Interviewer: The target is a peptidoglycan-binding protein from Alphaproteobacteria: MDAFTRSYIETALWATTGDDGQPLDDKYGPHDIDAATLEAIAADCAAFQSANGADIDAGPCRAGRSSGPIAAGHDYFLTRNGHGAGFWDGDWPDGAAERLTAAAQAAGTWEPYVGDDGRIYGFPA

The starting antibody Fv, with heavy (HC) and light (LC) chains each numbered sequentially, is: VH: EVQLVESGGGLVQPGGSLRLSCATSGYDFGEYRMHWVRQAPGKGLEWVASINPRSGYTNYNQRFKGRFTISLDKSKRTAYLQMNSLRAEDTAVYYCASTLMGIFLYWGQGTLVTVSS VL: DIQMTQSPSSLSASVGDRVTITCRASQSIIDPYDNFVHWYQQKPGKAPKVLISYASDLESGVPSRFSGSGSGTDFTLTISSLQPEDFATYYCQHSYDFLPTFGQGTKVEIK

A model of the two together, with the target as the first chain:
């Protein structure tokens, strides 16, 4: 699994609240994700990276941010789900910020949840 | 530039208490899980505790059986390790460290705790 | 708790030697996409530095003579041609759950 996809997954687990009102990453890690859900996440992240590779590899312009792929995986999750941070918050070059924001919003929302079996699933598939 | 700086180490008698501090800068405090990891002289690394910086949820190495408590102060961007009922075998260099995706990326320089009569 | 057992605990080697260090987890630490084991180098008086993540991914700035392999419970760090700066102690670490553990370490010394 590549760095973008790992960062996306970590961000999904810490940015999403469970039914107890706490972030999922209090109790759940990447290996708790259902296998088919993980495959879908990997495919979705690959498609976003294929379409936006140049902007991702150029990376954020703010000092102290992670590498391009790691920062982009983080911001892709936040932007597509309408969180209070993302590609648009000033860390990315202006042209790239607008393109990555539009692409992330066009991908639609995806939110993880805990199934009855204690594994992580996502909406929509 | 990312910096983690431990302080509060020193000499303490058996049965005593000590509080270590880890001041952080140069990264988003809420994005990295905070840990304490110790290393006895000439020995390997031993994970002690972690805290989720957003929720305050903690995990502990059960070896320490409630003697050690990790905590944080978000406003000061600082993590703490409260160590009680100290024993000679607790003598070690104590590192604070932060993880991203489970990988220990950033470490402090370590602070020496010596437990001796 | 998942225990990580390294072998050997120490070794002596010369510059140019091929060095192999193994790490065994007490249970499987993988999923279909990732091996949740990482390798660190530590020099005396310094904090550890990550070399390899997820069993085989070389971290940025780490020389290509370092490589990692393995799956399930058995993992290997290899240094293909040992250099003077590689004399250090090496650790494996799992991130499978929220109770990470380190192997006991492998000290690589100059012969």
């Amino acid at each position: 699994m590549d760095a973008f996809t790992r960062s996306y997954i970590e961000t999904a687990l810490w940015a999403t609240t469970g039914d107890d009102g706490q972030p999922l990453d209090d109790k759940y890690g990447p290996h708790d994700i259902d296998a088919a859900t993980l495959e879908a996440i990997a495919a979705d992240c690959a498609a976003f990276q294929s379409a936006n590779g140049a902007d991702i590899d150029a990376g954020p312009c703010r000092a102290g941010r992670s590498s391009g792929p790691i920062a982009a995986g983080h911001d892709y999750f936040l932007t597509r789900n309408g969180h209070g941070a993302g590609f648009w918050d000033g860390d990315w070059p202006d042209g790239a910020a607008e393109r990555l924001t539009a692409a992330a919003q066009a991908a639609g929302t995806w939110e993880p949840y805990v199934g009855d079996d204690g594994r992580i699933y996502g909406f929509p598939a | 530039e990312v910096q983690l700086v431990e302080s509060g180490g020193g000499l303490v008698q058996p049965g005593g208490s000590l509080r270590l501090s880890c001041a952080t800068s140069g990264y988003d405090f809420g994005e990295y899980r905070m840990h304490w990891v110790r290393q006895a002289p000439g020995k390997g690394l031993e994970w002690v505790a972690s805290i989720n910086p957003r929720s305050g949820y903690t995990n502990y190495n059960q070896r320490f059986k409630g003697r050690f408590t990790i905590s944080l102060d978000k406003s000061k961007r600082t993590a703490y390790l409260q160590m009680n009922s100290l024993r000679a075998e607790d003598t070690a260099v104590y590192y604070c460290a932060s993880t991203l995706m489970g990988i220990f990326l950033y470490w402090g320089q370590g602070t020496l705790v010596t437990v001796s009569s | 708790d998942i225990q990580m057992t390294q072998s050997p605990s120490s070794l002596s080697a010369s510059v140019g030697d091929r060095v192999t260090i193994t790490c065994r987890a007490s249970q499987s630490i993988i999923d279909p996409y990732d091996n949740f084991v990482h390798w660190y180098q530590q020099k005396p008086g310094k904090a550890p530095k990550v070399l390899i993540s997820y069993a085989s991914d070389l971290e940025s700035g780490v020389p290509s003579r370092f490589s990692g392999s393995g799956s399930g419970t058995d993992f290997t760090l290899t240094i293909s041609s040992l250099q003077p700066e590689d004399f250090a102690t090496y650790y494996c670490q799992h991130s499978y759950d929220f109770l990470p553990t380190f192997g006991q370490g492998t000290k690589v010394e100059i012969k």

Designer: Every structure and binding outcome here is computed, with no experiment behind it.

Interviewer: Does LC F36→W with LC D57→E improve binding, or is it a liability?

Designer: It's a predicted liability. Tryptophan rests against target P30 as phenylalanine does, and glutamate keeps aspartate's salt bridge to target R6. Both side chains grow but keep their partners, so the contacts don't explain the decline. The starting design remains the parent, our best so far.

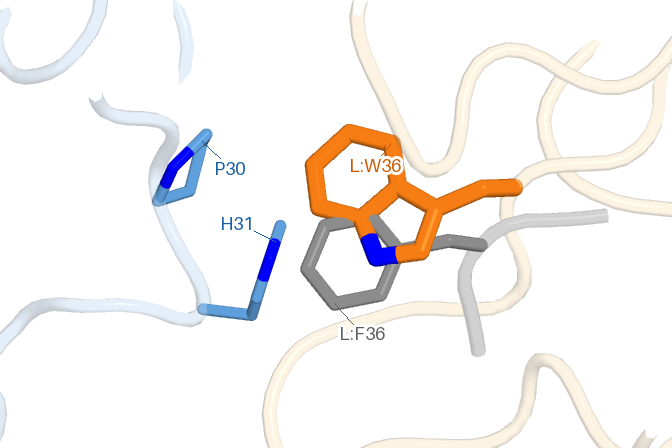
LC F36→W beside target P30 and H31, with the old side chain gray, the new one orange and target residues blue. These views use one predicted model apiece and draw its polar contacts as dashes; the text follows the consensus of the predictions, so the two can differ.

Interviewer: Describe the effect of LC P32→V with LC F98→H.

Designer: Improvement, as predicted. Proline has no steady contact, whereas valine meets target A35 and L38, and neighboring LC Y33 gains target A42. At LC 98, phenylalanine lies against target D25 through Y28; histidine still touches K27 and adds hydrogen bonds to the D25 and Y28 backbone. Either the nonpolar contact or the new bonds could help, and both mutations go into the new parent.

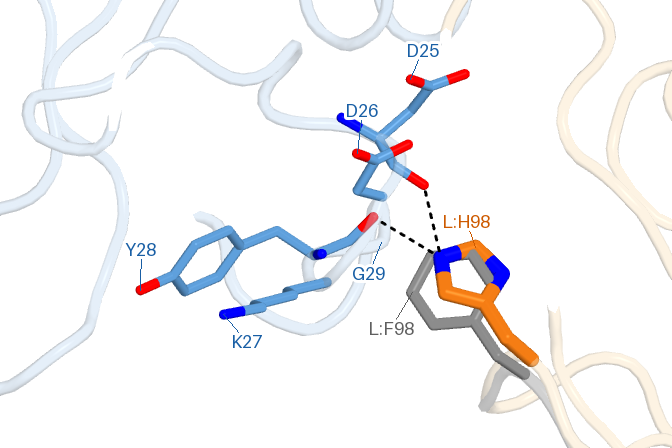
LC F98→H beside target D25 through G29.

Interviewer: Does the LC D34→E mutant hold the target more tightly?

Designer: Seemingly not; its modelled grip loosens sharply. Glutamate keeps the salt bridge to target R6 but only touches target M1, whose backbone aspartate hydrogen-bonds. LC Y33 also loses target A42. The charge is the same, so the extra carbon probably spoils the fit.

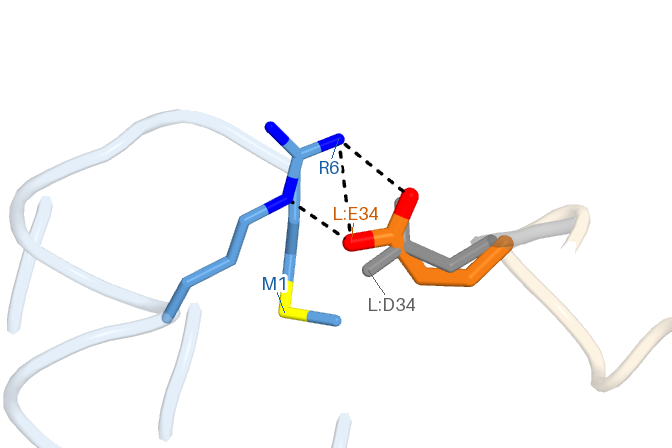
LC D34→E with target M1 and R6.

Interviewer: Would LC D31→Y tighten or loosen the grip?

Designer: Tighten it, the prediction says. Aspartate touches only target H31. Tyrosine lies against target P30, H31, I33 and L38, and hydrogen-bonds to R119 and the backbone of I33 and A35. LC D34 also settles against target M1. A large ring with a polar tip seems to suit this mix of nonpolar surface and hydrogen-bond partners. This mutant becomes the parent.

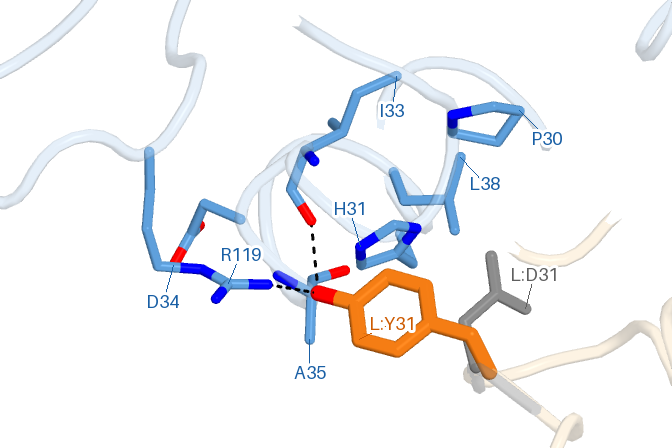
LC D31→Y among target P30, H31, I33, A35, L38 and R119.

Interviewer: If the binder carried LC Y31→F, would binding get stronger?

Designer: No, it is predicted to weaken greatly. The ring still meets target P30, H31 and L38, but loses I33 and the hydrogen bonds to the backbone and R119. Elsewhere, HC M101 loses its bond to target E10, and LC V32 leaves target A35. Only the hydroxyl is removed, which suggests that it anchors the ring.

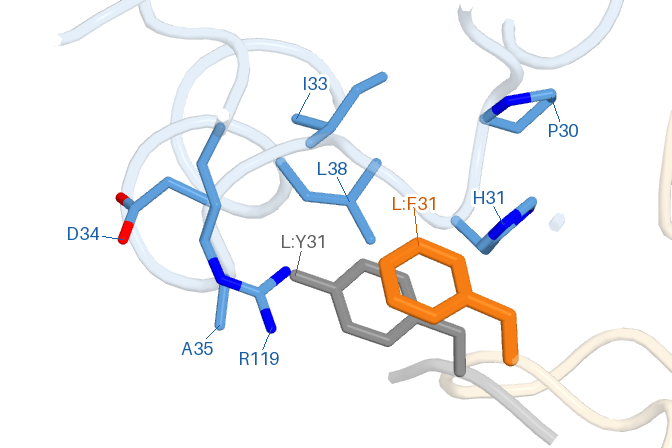
LC Y31→F among target P30, H31, I33, A35, L38 and R119.

Interviewer: Does HC S55→I leave binding unchanged?

Designer: No, predicted binding falls steeply. Isoleucine keeps serine's contact with target P23 but cannot make its hydrogen bond to target D26. The binder shifts, and HC N52 loses its bonds to target D25 and D26, as does HC R33 to the D25 backbone. HC Y57 gains target Q22 and P23, and HC L100 gains target I70, but these apparently cannot replace the polar network.

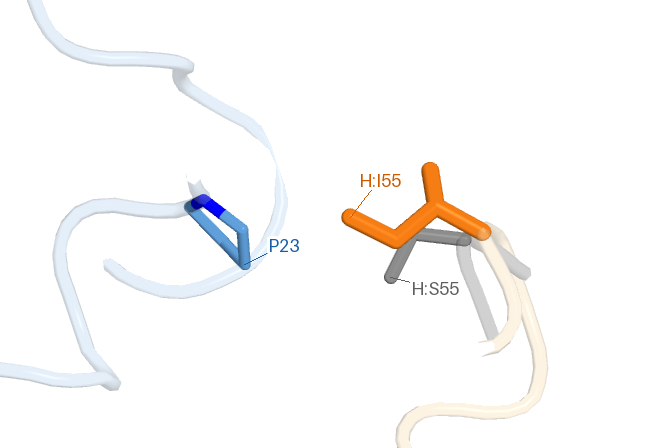
HC S55→I near target P23, with the old binder laid onto the new pose.

Interviewer: Is LC D34→G an improvement or a liability?

Designer: A severe liability, by prediction. Aspartate touches target M1, bonds to its backbone and pairs with target R6, while glycine holds on to nothing consistently. Taken with the glutamate mutant, this suggests that both charge and length matter here.

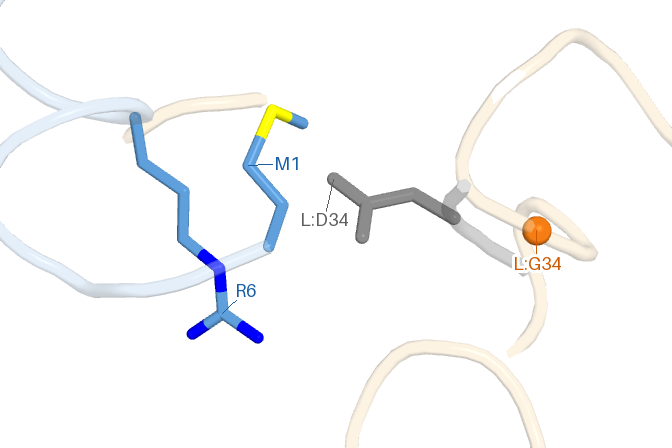
LC D34→G with target M1 and R6.

Interviewer: What does LC Y54→M do to binding?

Designer: Decline, and the predicted drop is large. Tyrosine lies against target R6, whereas methionine finds no stable contact. HC M101 also loses target S7 and I70, and LC Y33 loses target M1. An aromatic face probably supports arginine better than a flexible chain can.

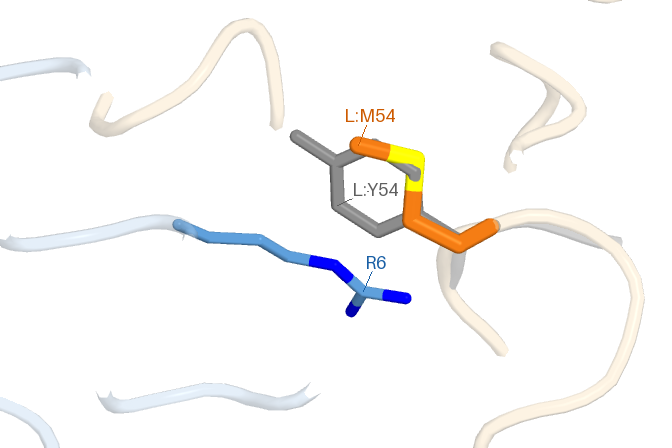
LC Y54→M beside target R6.

Interviewer: Does a mutant with HC N52→Y and LC Y31→V hold on more tightly?

Designer: Seemingly not; its predicted grip is far looser. In the parent, HC N52 bonds to target D25 and D26, and LC Y31 to target I33, A35 and R119. The mutant cannot be placed reliably, so its contacts are unknown. Crowding at HC 52 or losing the ring and hydroxyl at LC 31 could each contribute.

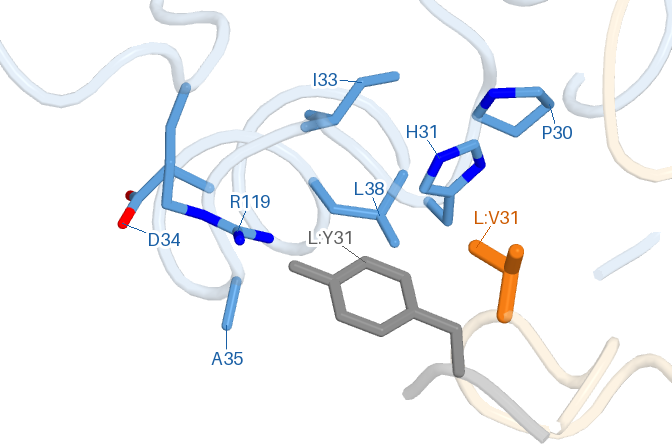
LC Y31→V with target P30, H31, I33, A35, L38 and R119.

Interviewer: Would LC Y31→N with LC V32→P tighten or loosen the hold?

Designer: Loosen it, in the prediction. Asparagine keeps only target L38 from tyrosine's contacts, and none of its hydrogen bonds. Proline merely grazes target A35 and L38, where valine sits closely, and LC D34 no longer rests against target M1. The loop seems to cover this patch less well, though neither mutation can be singled out.

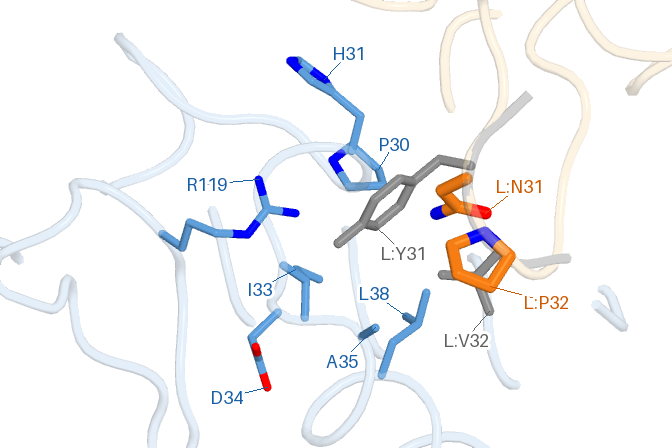
LC Y31→N and LC V32→P near target P30, H31, I33, A35, L38 and R119.

Interviewer: With HC Y32→F and LC Y54→R, would binding get stronger?

Designer: No, it is expected to be much weaker. HC 32 goes from brushing target S66 to no lasting contact. The new LC arginine still touches target R6, but puts two positive charges close together. LC D57 loses its salt bridge to R6, LC Y33 loses target M1, and LC D34 loses its bond to the M1 backbone. Repulsion is a plausible cause, although the HC mutation may contribute.

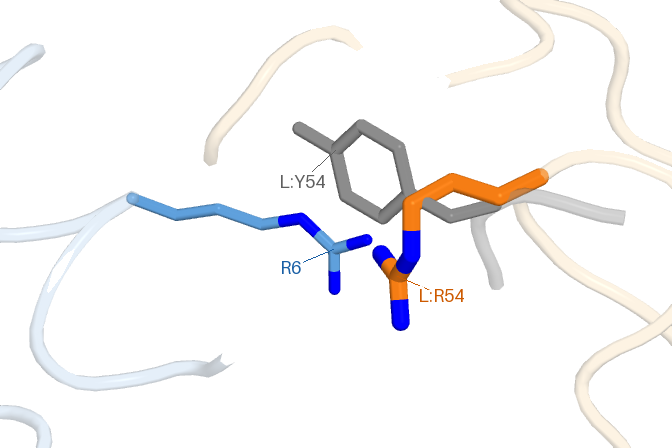
LC Y54→R beside target R6.

Interviewer: Does LC H98→R leave binding unchanged?

Designer: Yes, predicted binding is about the same. Arginine keeps histidine's hydrogen bonds to the backbone of target D25 and Y28, while giving up target K27. Those bonds may matter more than which side chain supplies them. With no clear gain, the parent keeps histidine.

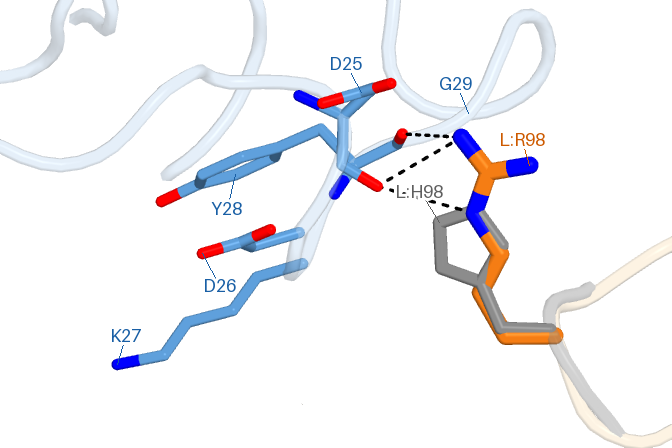
LC H98→R beside target D25 through G29.

Interviewer: Does LC Y96→T improve binding, or is it a liability?

Designer: It's a major predicted liability. Tyrosine leans on target H31 and bonds to it through its own backbone, and threonine maintains neither contact. Since threonine has the same backbone atoms, the ring probably helps hold them in position.

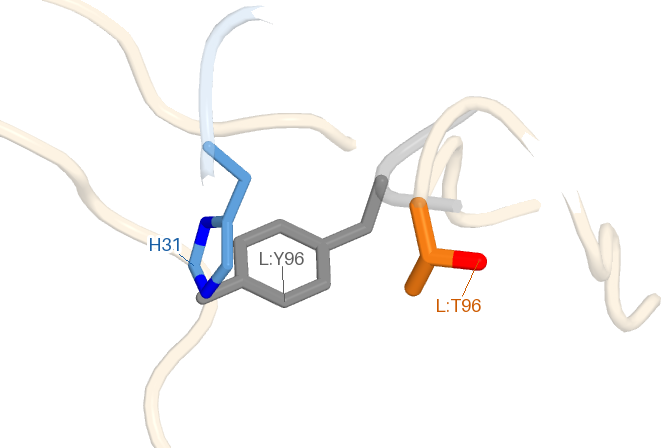
LC Y96→T beside target H31.

Interviewer: Give me a verdict on the binding consequence of HC L100→K.

Designer: None, or nearly so, in the prediction. Leucine only skims target E10, S66 and I70, while lysine makes closer contact with E10. Meanwhile HC E31 stops resting against target H74, HC R33 loses its salt bridge to target D25, and HC M101 loses I70. The gain and losses may offset each other, and leucine stays.

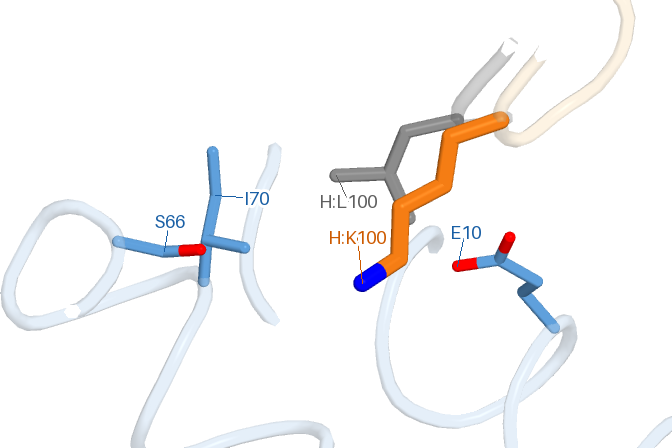
HC L100→K near target E10, S66 and I70.

Interviewer: Does the mutant with HC M101→F and LC V32→P hold on more tightly?

Designer: Seemingly not; its computed grip loosens. Phenylalanine meets target R6, S7, E10 and I70 as methionine does, but the hydrogen bond from the binder's backbone to E10 disappears. Proline retains target L38 and drops A35. HC E31 also stops resting against target H74, and LC Y33 loses target M1. Both replacements are stiffer and may adapt less well, but their effects can't be separated.

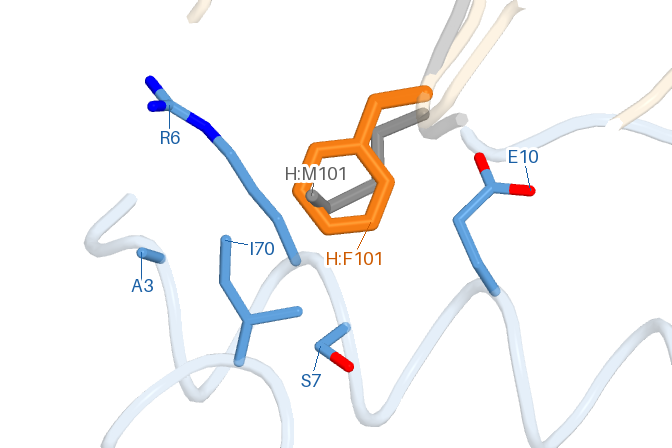
HC M101→F among target A3, R6, S7, E10 and I70.

Interviewer: Would LC F36→Q tighten or loosen the grip?

Designer: Loosen it greatly, as modelled. Glutamine loses phenylalanine's contact with target P30. LC Y31 changes partners too, gaining target M1 and a bond to the P30 backbone, but losing its close fit against I33 and its bonds to A35 and R119. Phenylalanine may both cover the proline and position that tyrosine.

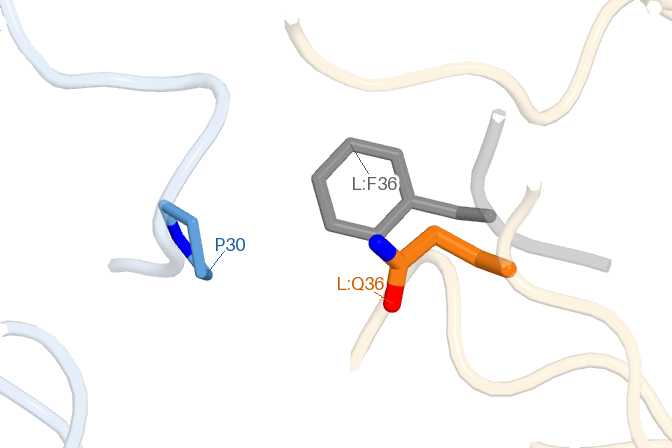
LC F36→Q beside target P30.

Interviewer: If the binder carried LC Y54→Q, would it bind more strongly?

Designer: No, predicted binding is far weaker. Glutamine touches target R6 as tyrosine does, and HC L100 even gains target I70, so the contacts don't account for the drop. Alongside the methionine and arginine mutants, it suggests that the aromatic side chain itself matters.

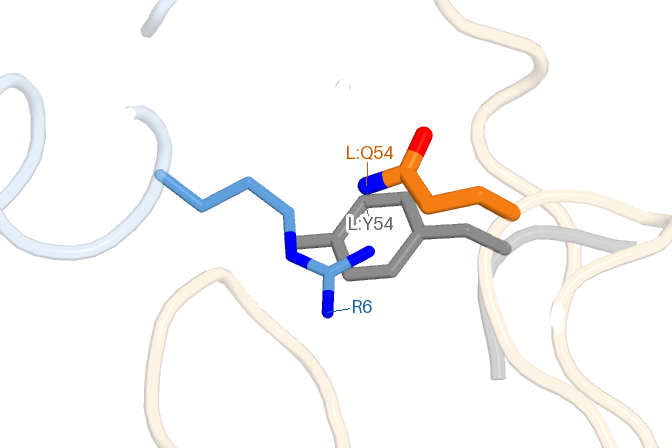
LC Y54→Q beside target R6.

Interviewer: Which design comes out best overall?

Designer: The parent carrying LC D31→Y, LC P32→V and LC F98→H. Its predicted binding is far better than the starting design's, and its interface is modelled with confidence. Its sequence is: VH: EVQLVESGGGLVQPGGSLRLSCATSGYDFGEYRMHWVRQAPGKGLEWVASINPRSGYTNYNQRFKGRFTISLDKSKRTAYLQMNSLRAEDTAVYYCASTLMGIFLYWGQGTLVTVSS VL: DIQMTQSPSSLSASVGDRVTITCRASQSIIYVYDNFVHWYQQKPGKAPKVLISYASDLESGVPSRFSGSGSGTDFTLTISSLQPEDFATYYCQHSYDHLPTFGQGTKVEIK

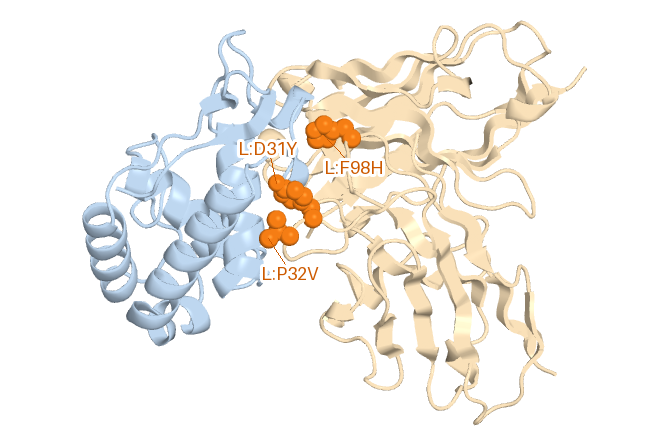
The whole final complex, with the target pale blue, the binder pale orange and side chains that differ from the start as orange spheres.

Interviewer: What does this target want from a binder?

Designer: The predictions favor tyrosine at LC 31, with its ring against target P30, H31, I33 and L38 and its hydroxyl available for hydrogen bonding. Around it, they favor LC F36 on target P30, LC Y96 on target H31 and probably LC V32 on target A35 and L38, though no mutant isolates that valine.

At target R6, they favor aromatic LC Y54 together with the short acids LC D34 and LC D57, the evidence being clearer for LC D34. HC M101 reaches from that arginine to target E10 and I70. Around target D25 and D26, they favor polar partners: HC R33, HC N52, HC R54 and HC S55, plus histidine or arginine at LC 98 to bond to the target's backbone.

They disfavor removing the LC 31 hydroxyl, giving up the rings at LC 36, 54 or 96, lengthening or removing the acid at LC 34, and putting a bulky nonpolar residue at HC 55. A positive charge beside target R6 also looks best avoided.